# Refining a minibinder against a nuclear transport factor 2 family protein

The target is a nuclear transport factor 2 family protein from Macrococcus, and the sequence used may be one domain of it. The binding site lies mostly on beta strands, where hydrophobic side chains and threonines mix with charged residues, many of them positive.

Target sequence: MAYLHLLASWRNQDYGAVERIIDDEMIATFVKEDGSISRLNKQGLLAIFKERFGMEQDWNFEVIYKGKKRYSELVIVKVSREDENFNLLEDKSICTLVFRTRDNVQTLKRMTFEMGIID

Starting minibinder, 91 residues: GPLSPRERRFVRYLIDKLIEAAEDGDEDAFFVALTRIIYMLAKADDPAYRLPIKAASGAIEDLADPDDDDDEITVSFEFDGEPITVTYKRQ

Backbone model:
Amino acid sequence: MAYLHLLASWRNQDYGAVERIIDDEMIATFVKEDGSISRLNKQGLLAIFKERFGMEQDWNFEVIYKGKKRYSELVIVKVSREDENFNLLEDKSICTLVFRTRDNVQTLKRMTFEMGIID
Amino acid sequence: GPLSPRERRFVRYLIDKLIEAAEDGDEDAFFVALTRIIYMLAKADDPAYRLPIKAASGAIEDLADPDDDDDEITVSFEFDGEPITVTYKRQ
Repeated sequence: MAYLHLLASWRNQDYGAVERIIDDEMIATFVKEDGSISRLNKQGLLAIFKERFGMEQDWNFEVIYKGKKRYSELVIVKVSREDENFNLLEDKSICTLVFRTRDNVQTLKRMTFEMGIID
Repeated sequence: GPLSPRERRFVRYLIDKLIEAAEDGDEDAFFVALTRIIYMLAKADDPAYRLPIKAASGAIEDLADPDDDDDEITVSFEFDGEPITVTYKRQ
């Protein structure tokens, strides 16, 4: 299942594995803590992963919702990262992942990342 | 557990944001509002929200589907006894 592979690759900070799962025509929407929204293409998203993967940290993922259609899958994940003492490095985020299956290959087609979620 | 009165007001606020995004033709804001609605309803773990979650999740998947020829995406559900229909026209 591509979402498990993506999250494992993300946890391992494996840039190459993350890159291979992301569709070339993917669209990502980023919401910063100040509420500003930006749209990124694949290269923009990868630049963020590359920047973030340069740090010693532990990524944690909590699946909140998972829904599956015949050729698509929606996964909503609460994302956090911690230092070596289990302290949060930043407020938790919501990440929405939409995967699409084509020719038996599942790739990440759409993503949102919302920083500083309000529970 | 069931949503508190404050949480229900927040979901109503998110529904208003969804409607506003659709009126503005703002796909990113529309997608974000759908996500936040699902997040709030899913964490309540209440069967009453199964249909609203299904409707909202279907809309997200339709937005992400490049093979969908439809010019419009419609989200229909009931919340707090009120029927809600929001139509997003693809730009």

The binder meets this site with helix 2, helix 3 and the loop that follows. Each step makes one or two substitutions in the current lead, the best design so far. All structures and binding changes described here are predictions of a computational model, not experimental observations.

## Step 1: S57L

With S57L in helix 3, the modelled interaction gets weaker. The binder's Ser57 rests against the target's Tyr65 and hydrogen bonds to it. Leucine abandons Tyr65 for the target's Gly67, Lys69 and Leu74, while the binder's Glu61 and Ala64 lose some packing. The larger side chain may crowd this part of the helix. The starting design remains the current lead.

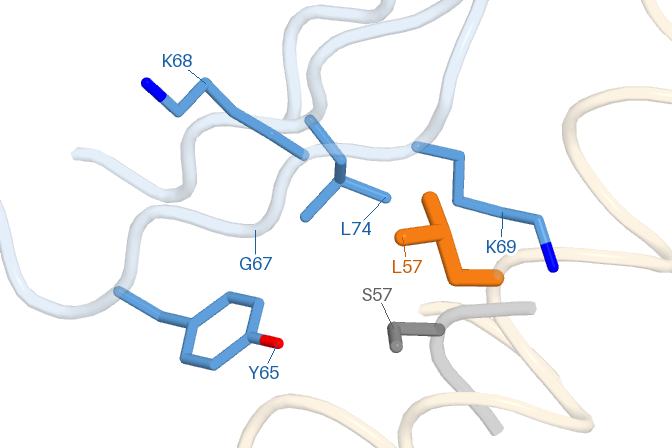
S57L, with the old side chain in gray, the new one in orange, and target residues including Tyr65, Gly67, Lys69 and Leu74 in blue. Throughout, dashed lines are the polar contacts of just the one model drawn; only those that persist from model to model count as bonds in the text.

## Step 2: E27K and I60L

E27K in helix 2 and I60L in helix 3 are together strongly disfavored by the calculation, and both are dropped. The binder's Glu27 forms salt bridges with the target's Arg39 and Arg110, whereas lysine puts a positive charge beside them. Leu60 touches the target's Leu74 as isoleucine does. Charge repulsion is the likelier cause, although the pair does not isolate it.

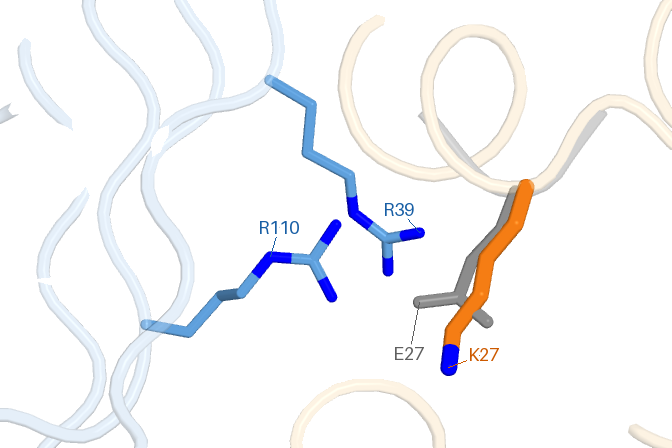
E27K beside the target's Arg39 and Arg110.

## Step 3: I38Q and I53V

Combining I38Q in helix 2 with I53V in helix 3 makes the design much less likely to bind, by the model. The binder's Ile38 lies against the target's Tyr65 and Ile76, but polar glutamine keeps only Ile76. The smaller Val53 still reaches Tyr65, while the binder's Lys43 loses its salt bridge to the target's Asp119. Thinner hydrophobic cover around Tyr65 is a plausible explanation. Neither substitution is kept.

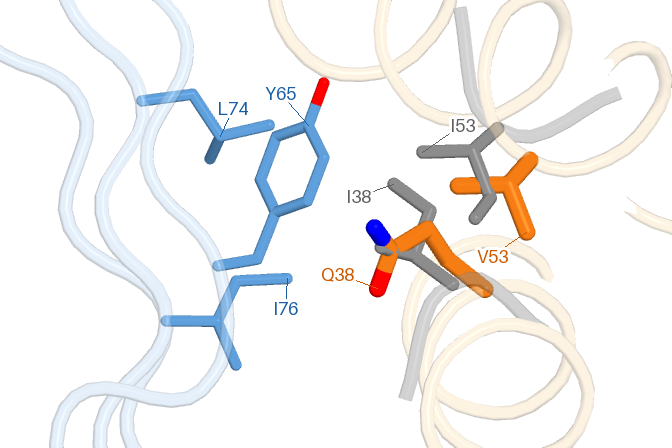
I38Q and I53V with the target's Tyr65, Leu74 and Ile76.

## Step 4: R36H

R36H in helix 2 strengthens the modelled interaction. The binder's Arg36 makes a salt bridge with the target's Glu114. Histidine stays against Glu114, now through a hydrogen bond, and also touches the target's Ile94. Nearby, the binder's Tyr39 gains contact with the target's Ile76. A compact ring that both packs and hydrogen bonds may suit this spot better than a long, flexible, charged chain. This design becomes the current lead.

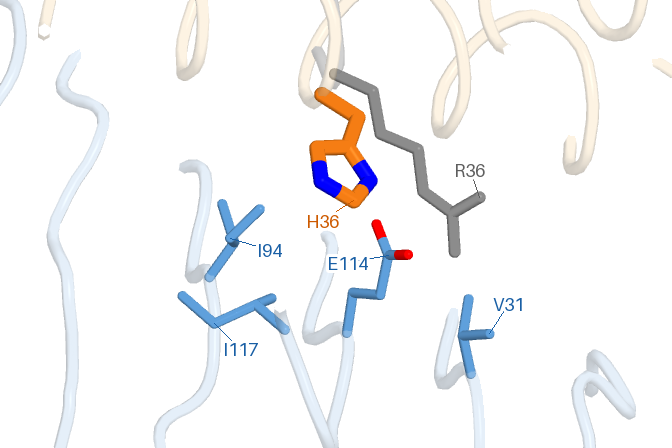
R36H among the target's Val31, Ile94, Glu114 and Ile117.

## Step 5: D28T

The calculation strongly disfavors D28T in helix 2. The binder's Asp28 hydrogen bonds to the target's Thr29 and forms salt bridges with Arg39 and Arg110. Threonine sits against the target's Thr29 and Ile37 but makes none of those polar links, which suggests that the arginines need a negative partner here. Asp28 stays.

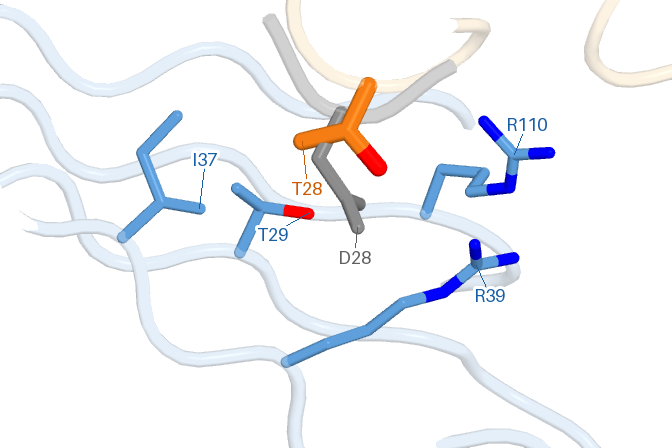
D28T with the target's Thr29, Ile37, Arg39 and Arg110.

## Step 6: D28F and L63D

With D28F in helix 2 and L63D in helix 3, binding becomes far less likely, by the model. In the current lead, Asp28 pairs with the target's arginines, while Leu63 only grazes the target's Arg110. The variant cannot be placed reliably on the target, so its contacts are unknown. Losing the charge at position 28 would fit step 5, but replacing a hydrophobic residue with aspartate could also unsettle helix 3. Both are discarded.

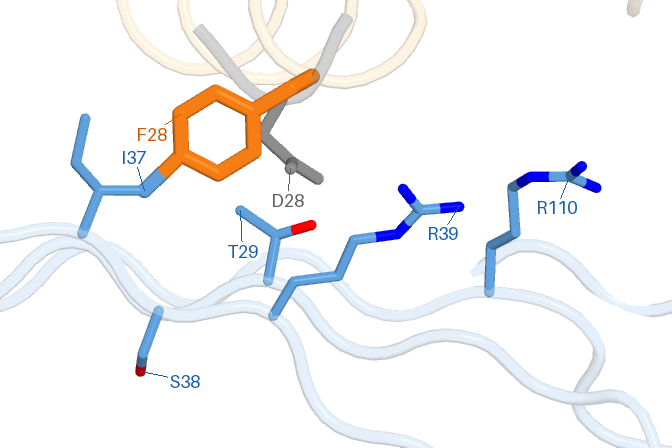
D28F near the target's Thr29, Ile37, Arg39 and Arg110.

## Step 7: F31Y and K43E

F31Y and K43E, both in helix 2, weaken the modelled interaction. Tyrosine keeps phenylalanine's contacts with the target's Arg110 and Thr112. In the current lead, Lys43 only brushes the target's Ile64 and Asp119. Glutamate gains a salt bridge to the target's Lys78 but comes close to the negative Asp119, and the binder's Glu61 loses its bridge to the target's Lys69. Repulsion or the added hydroxyl could be responsible, and neither substitution goes forward.

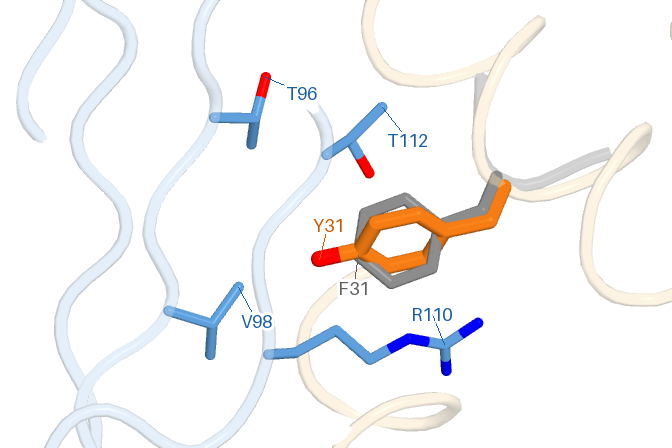
F31Y with the target's Thr96, Val98, Arg110 and Thr112.

## Step 8: I60M

I60M in helix 3 is disfavored by the calculation. Methionine keeps isoleucine's contact with the target's Leu74 and extends to Thr96. However, the binder's Phe31, Tyr39 and Glu61 each lose an interaction, so the longer side chain may disturb the fit elsewhere. Ile60 is retained.

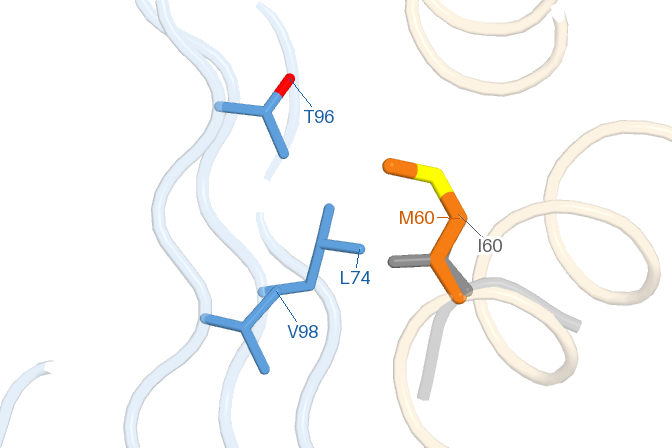
I60M beside the target's Leu74, Thr96 and Val98.

## Step 9: V32H

The modelled interaction gets much weaker with V32H in helix 2. Histidine touches the target's Val31, as valine does, and adds a hydrogen bond to the target's Glu114, while the binder's Ala64 loses contact with the target's Arg110. These changes do not explain so large a drop, but they show that an extra hydrogen bond guarantees nothing. The current lead keeps Val32.

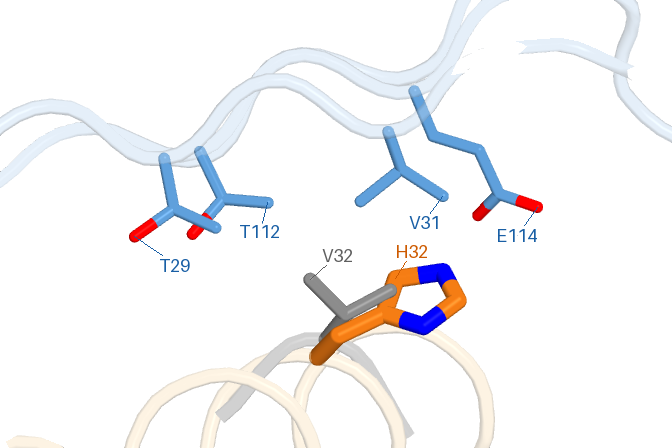
V32H with the target's Thr29, Val31, Thr112 and Glu114.

## Step 10: T35P and H36S

T35P and H36S, neighbors in helix 2, leave the design much less likely to bind, by the model. Proline still touches the target's Thr96. Serine keeps histidine's hydrogen bond to the target's Glu114 but loses its packing against Ile94 and Glu114. Proline lacks the backbone amide hydrogen that a helix relies on, so distortion may add to the cost of losing the ring. The pair is rejected.

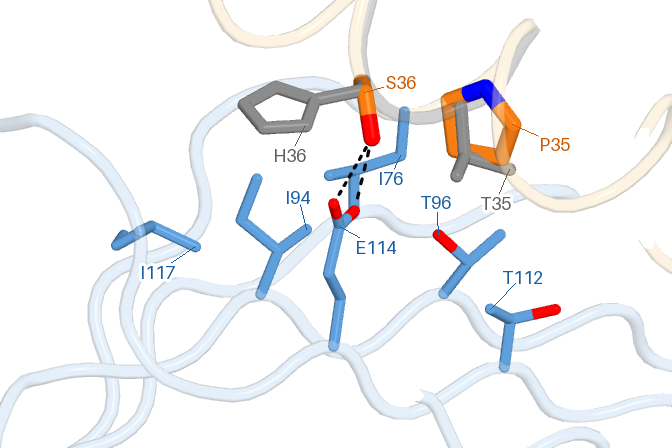
T35P and H36S with target residues including Ile94, Thr96 and Glu114.

## Step 11: Y39H

Y39H in helix 2 is heavily disfavored by the calculation. The binder's Tyr39 spans the target's Ile64, Ile76, Lys78, Ile94 and Ile117, whereas histidine reaches only Ile64 and Ile94. The binder's His36 also loses touch with Ile94. This isoleucine-rich patch appears to need the larger, more hydrophobic ring, and Tyr39 stays.

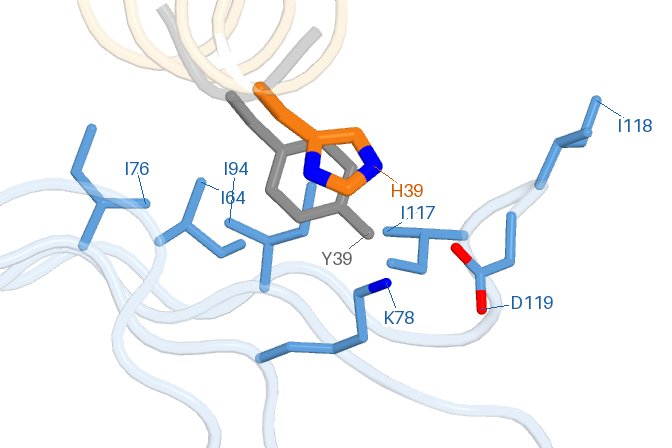
Y39H among target residues including Ile64, Ile76, Lys78, Ile94 and Ile117.

## Step 12: E61M

With E61M in helix 3, the design is more likely to bind, by the model. The binder's Glu61 has a salt bridge to the target's Lys69 and a hydrogen bond to Ser72. Methionine gives up both and lies along the target's Gly67, Lys68, Lys69, Ser72, Glu73 and Leu74. Broad packing probably outweighs polar links that must compete with water. The binder's Asp67 also gains a salt bridge to the target's Arg100. E61M joins R36H in the current lead.

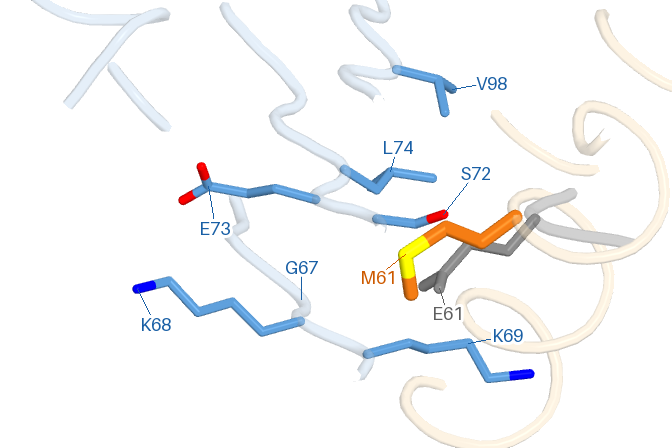
E61M with target residues including Gly67, Lys69, Ser72 and Leu74.

## Step 13: S57T

S57T in helix 3 leaves the modelled interaction about the same. In the current lead, Ser57 simply touches the target's Tyr65. Threonine adds a hydrogen bond to it and a contact with Leu74, but the binder's Met61 loses the target's Gly67. Taken with step 1, this suggests that a small hydroxyl-bearing residue fits better than leucine. Ser57 remains.

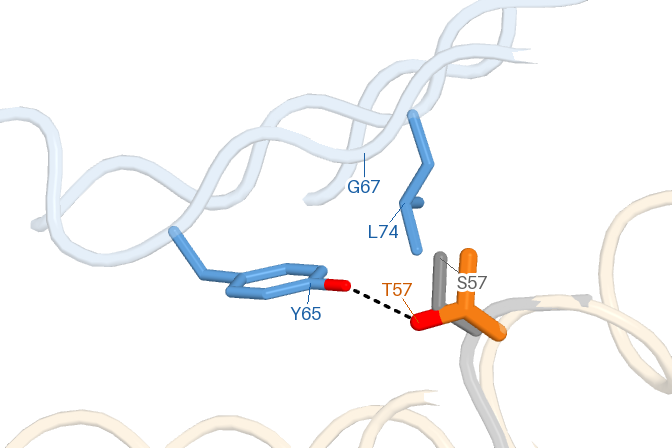
S57T beside the target's Tyr65, Gly67 and Leu74.

## Step 14: E27D

The calculation is essentially indifferent to E27D in helix 2. Although shorter, aspartate preserves the salt bridges to the target's Arg39 and Arg110. Charge seems to matter more than length here, which is consistent with step 2. The current lead keeps Glu27.

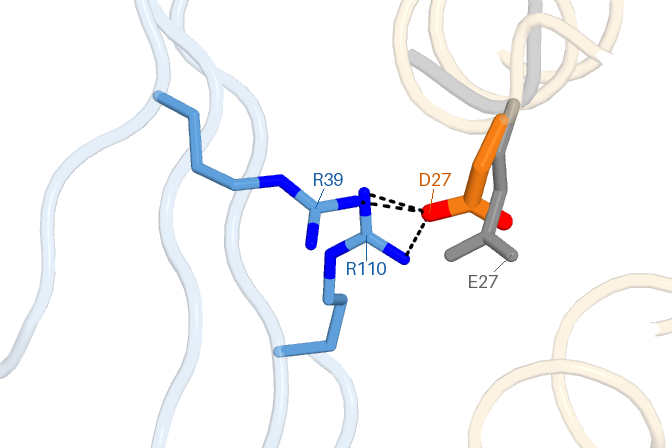
E27D with the target's Arg39 and Arg110.

## Step 15: F31I and T35S

F31I and T35S in helix 2 are together favored by the calculation. Isoleucine keeps phenylalanine's contacts with the target's Arg110 and Thr112, and serine hydrogen bonds to the target's Thr96 where threonine only rests against it. The binder's Ser57 gains a hydrogen bond to the target's Tyr65 and contact with Leu74, although the binder's Tyr39 and Ala42 lose some packing. Smaller side chains may let the helices settle better, but neither substitution can be credited alone. Both enter the current lead.

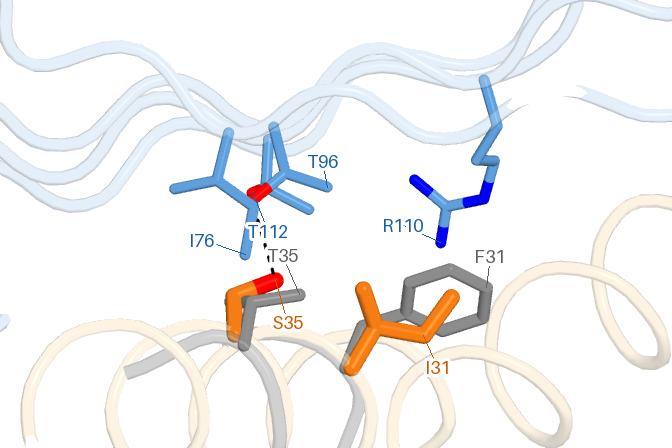
F31I and T35S with the target's Ile76, Thr96, Arg110 and Thr112.

## Step 16: D28E

After D28E in helix 2, the design is about as likely to bind as before, by the model. Glutamate loses aspartate's hydrogen bond to the target's Thr29, adds contact with Ile37, and keeps the salt bridges to Arg39 and Arg110. Set against threonine in step 5, this points to charge as the essential feature. Asp28 is retained.

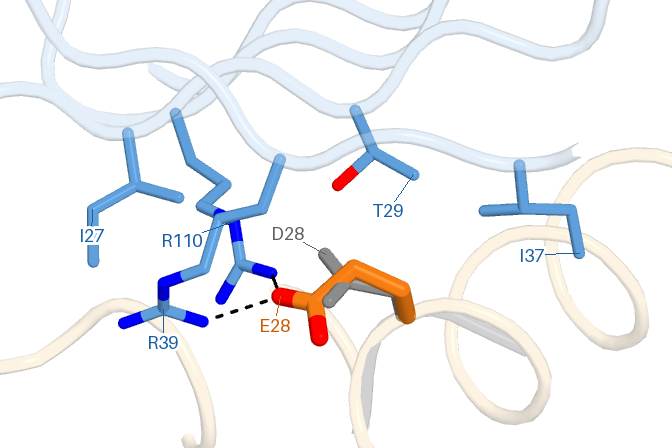
D28E near the target's Thr29, Ile37, Arg39 and Arg110.

## Step 17: M61F

M61F in helix 3 makes no clear difference to the modelled interaction. Phenylalanine covers the same target residues as methionine, with a mix of gains and losses elsewhere. Either large hydrophobic side chain seems able to serve this surface. Met61 stays.

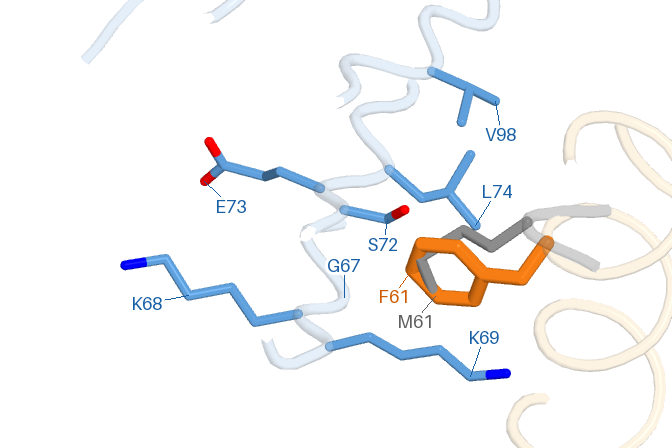
M61F with target residues including Gly67, Lys69, Ser72 and Leu74.

## What this target wants from a binder

The best design overall carries F31I, T35S, R36H and E61M. By the model, it is far more likely to bind than the starting design, and its interface is predicted with confidence.

Final sequence: GPLSPRERRFVRYLIDKLIEAAEDGDEDAFIVALSHIIYMLAKADDPAYRLPIKAASGAIMDLADPDDDDDEITVSFEFDGEPITVTYKRQ

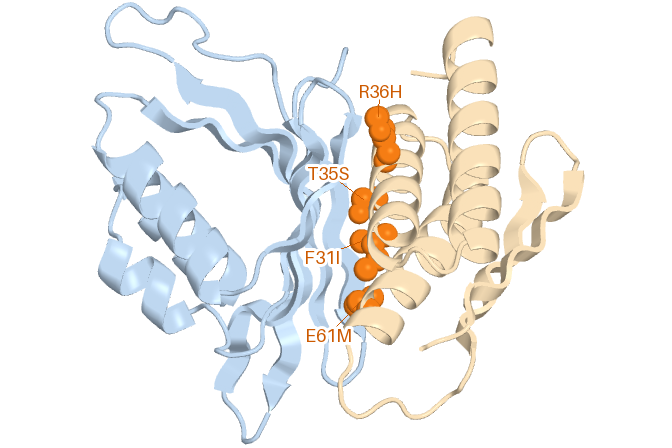
The final complex, with the target in pale blue, the binder in pale orange, and side chains that differ from the start as orange spheres.

The predictions favor negative charge at binder positions 27 and 28, facing the target's Arg39 and Arg110, with either aspartate or glutamate serving. Further along helix 2, they favor tyrosine at 39 over the target's isoleucine patch, histidine at 36 against Ile94 and Glu114, and isoleucine at 31 paired with serine at 35. On helix 3, they favor methionine or phenylalanine at 61, isoleucine at 60, and serine or threonine at 57. The isoleucines at 38 and 53 provide hydrophobic cover for the target's Tyr65.

The calculation disfavors an uncharged threonine at 28, histidine at 32 or 39, leucine at 57 and methionine at 60. Positive charge at 27, proline at 35, a polar residue at 38 and an acid at 43 also look best avoided, although each is tested only alongside another substitution. Overall, the predictions favor a binder that keeps acids against the target's arginines and packs broadly over its strands without crowding the helices.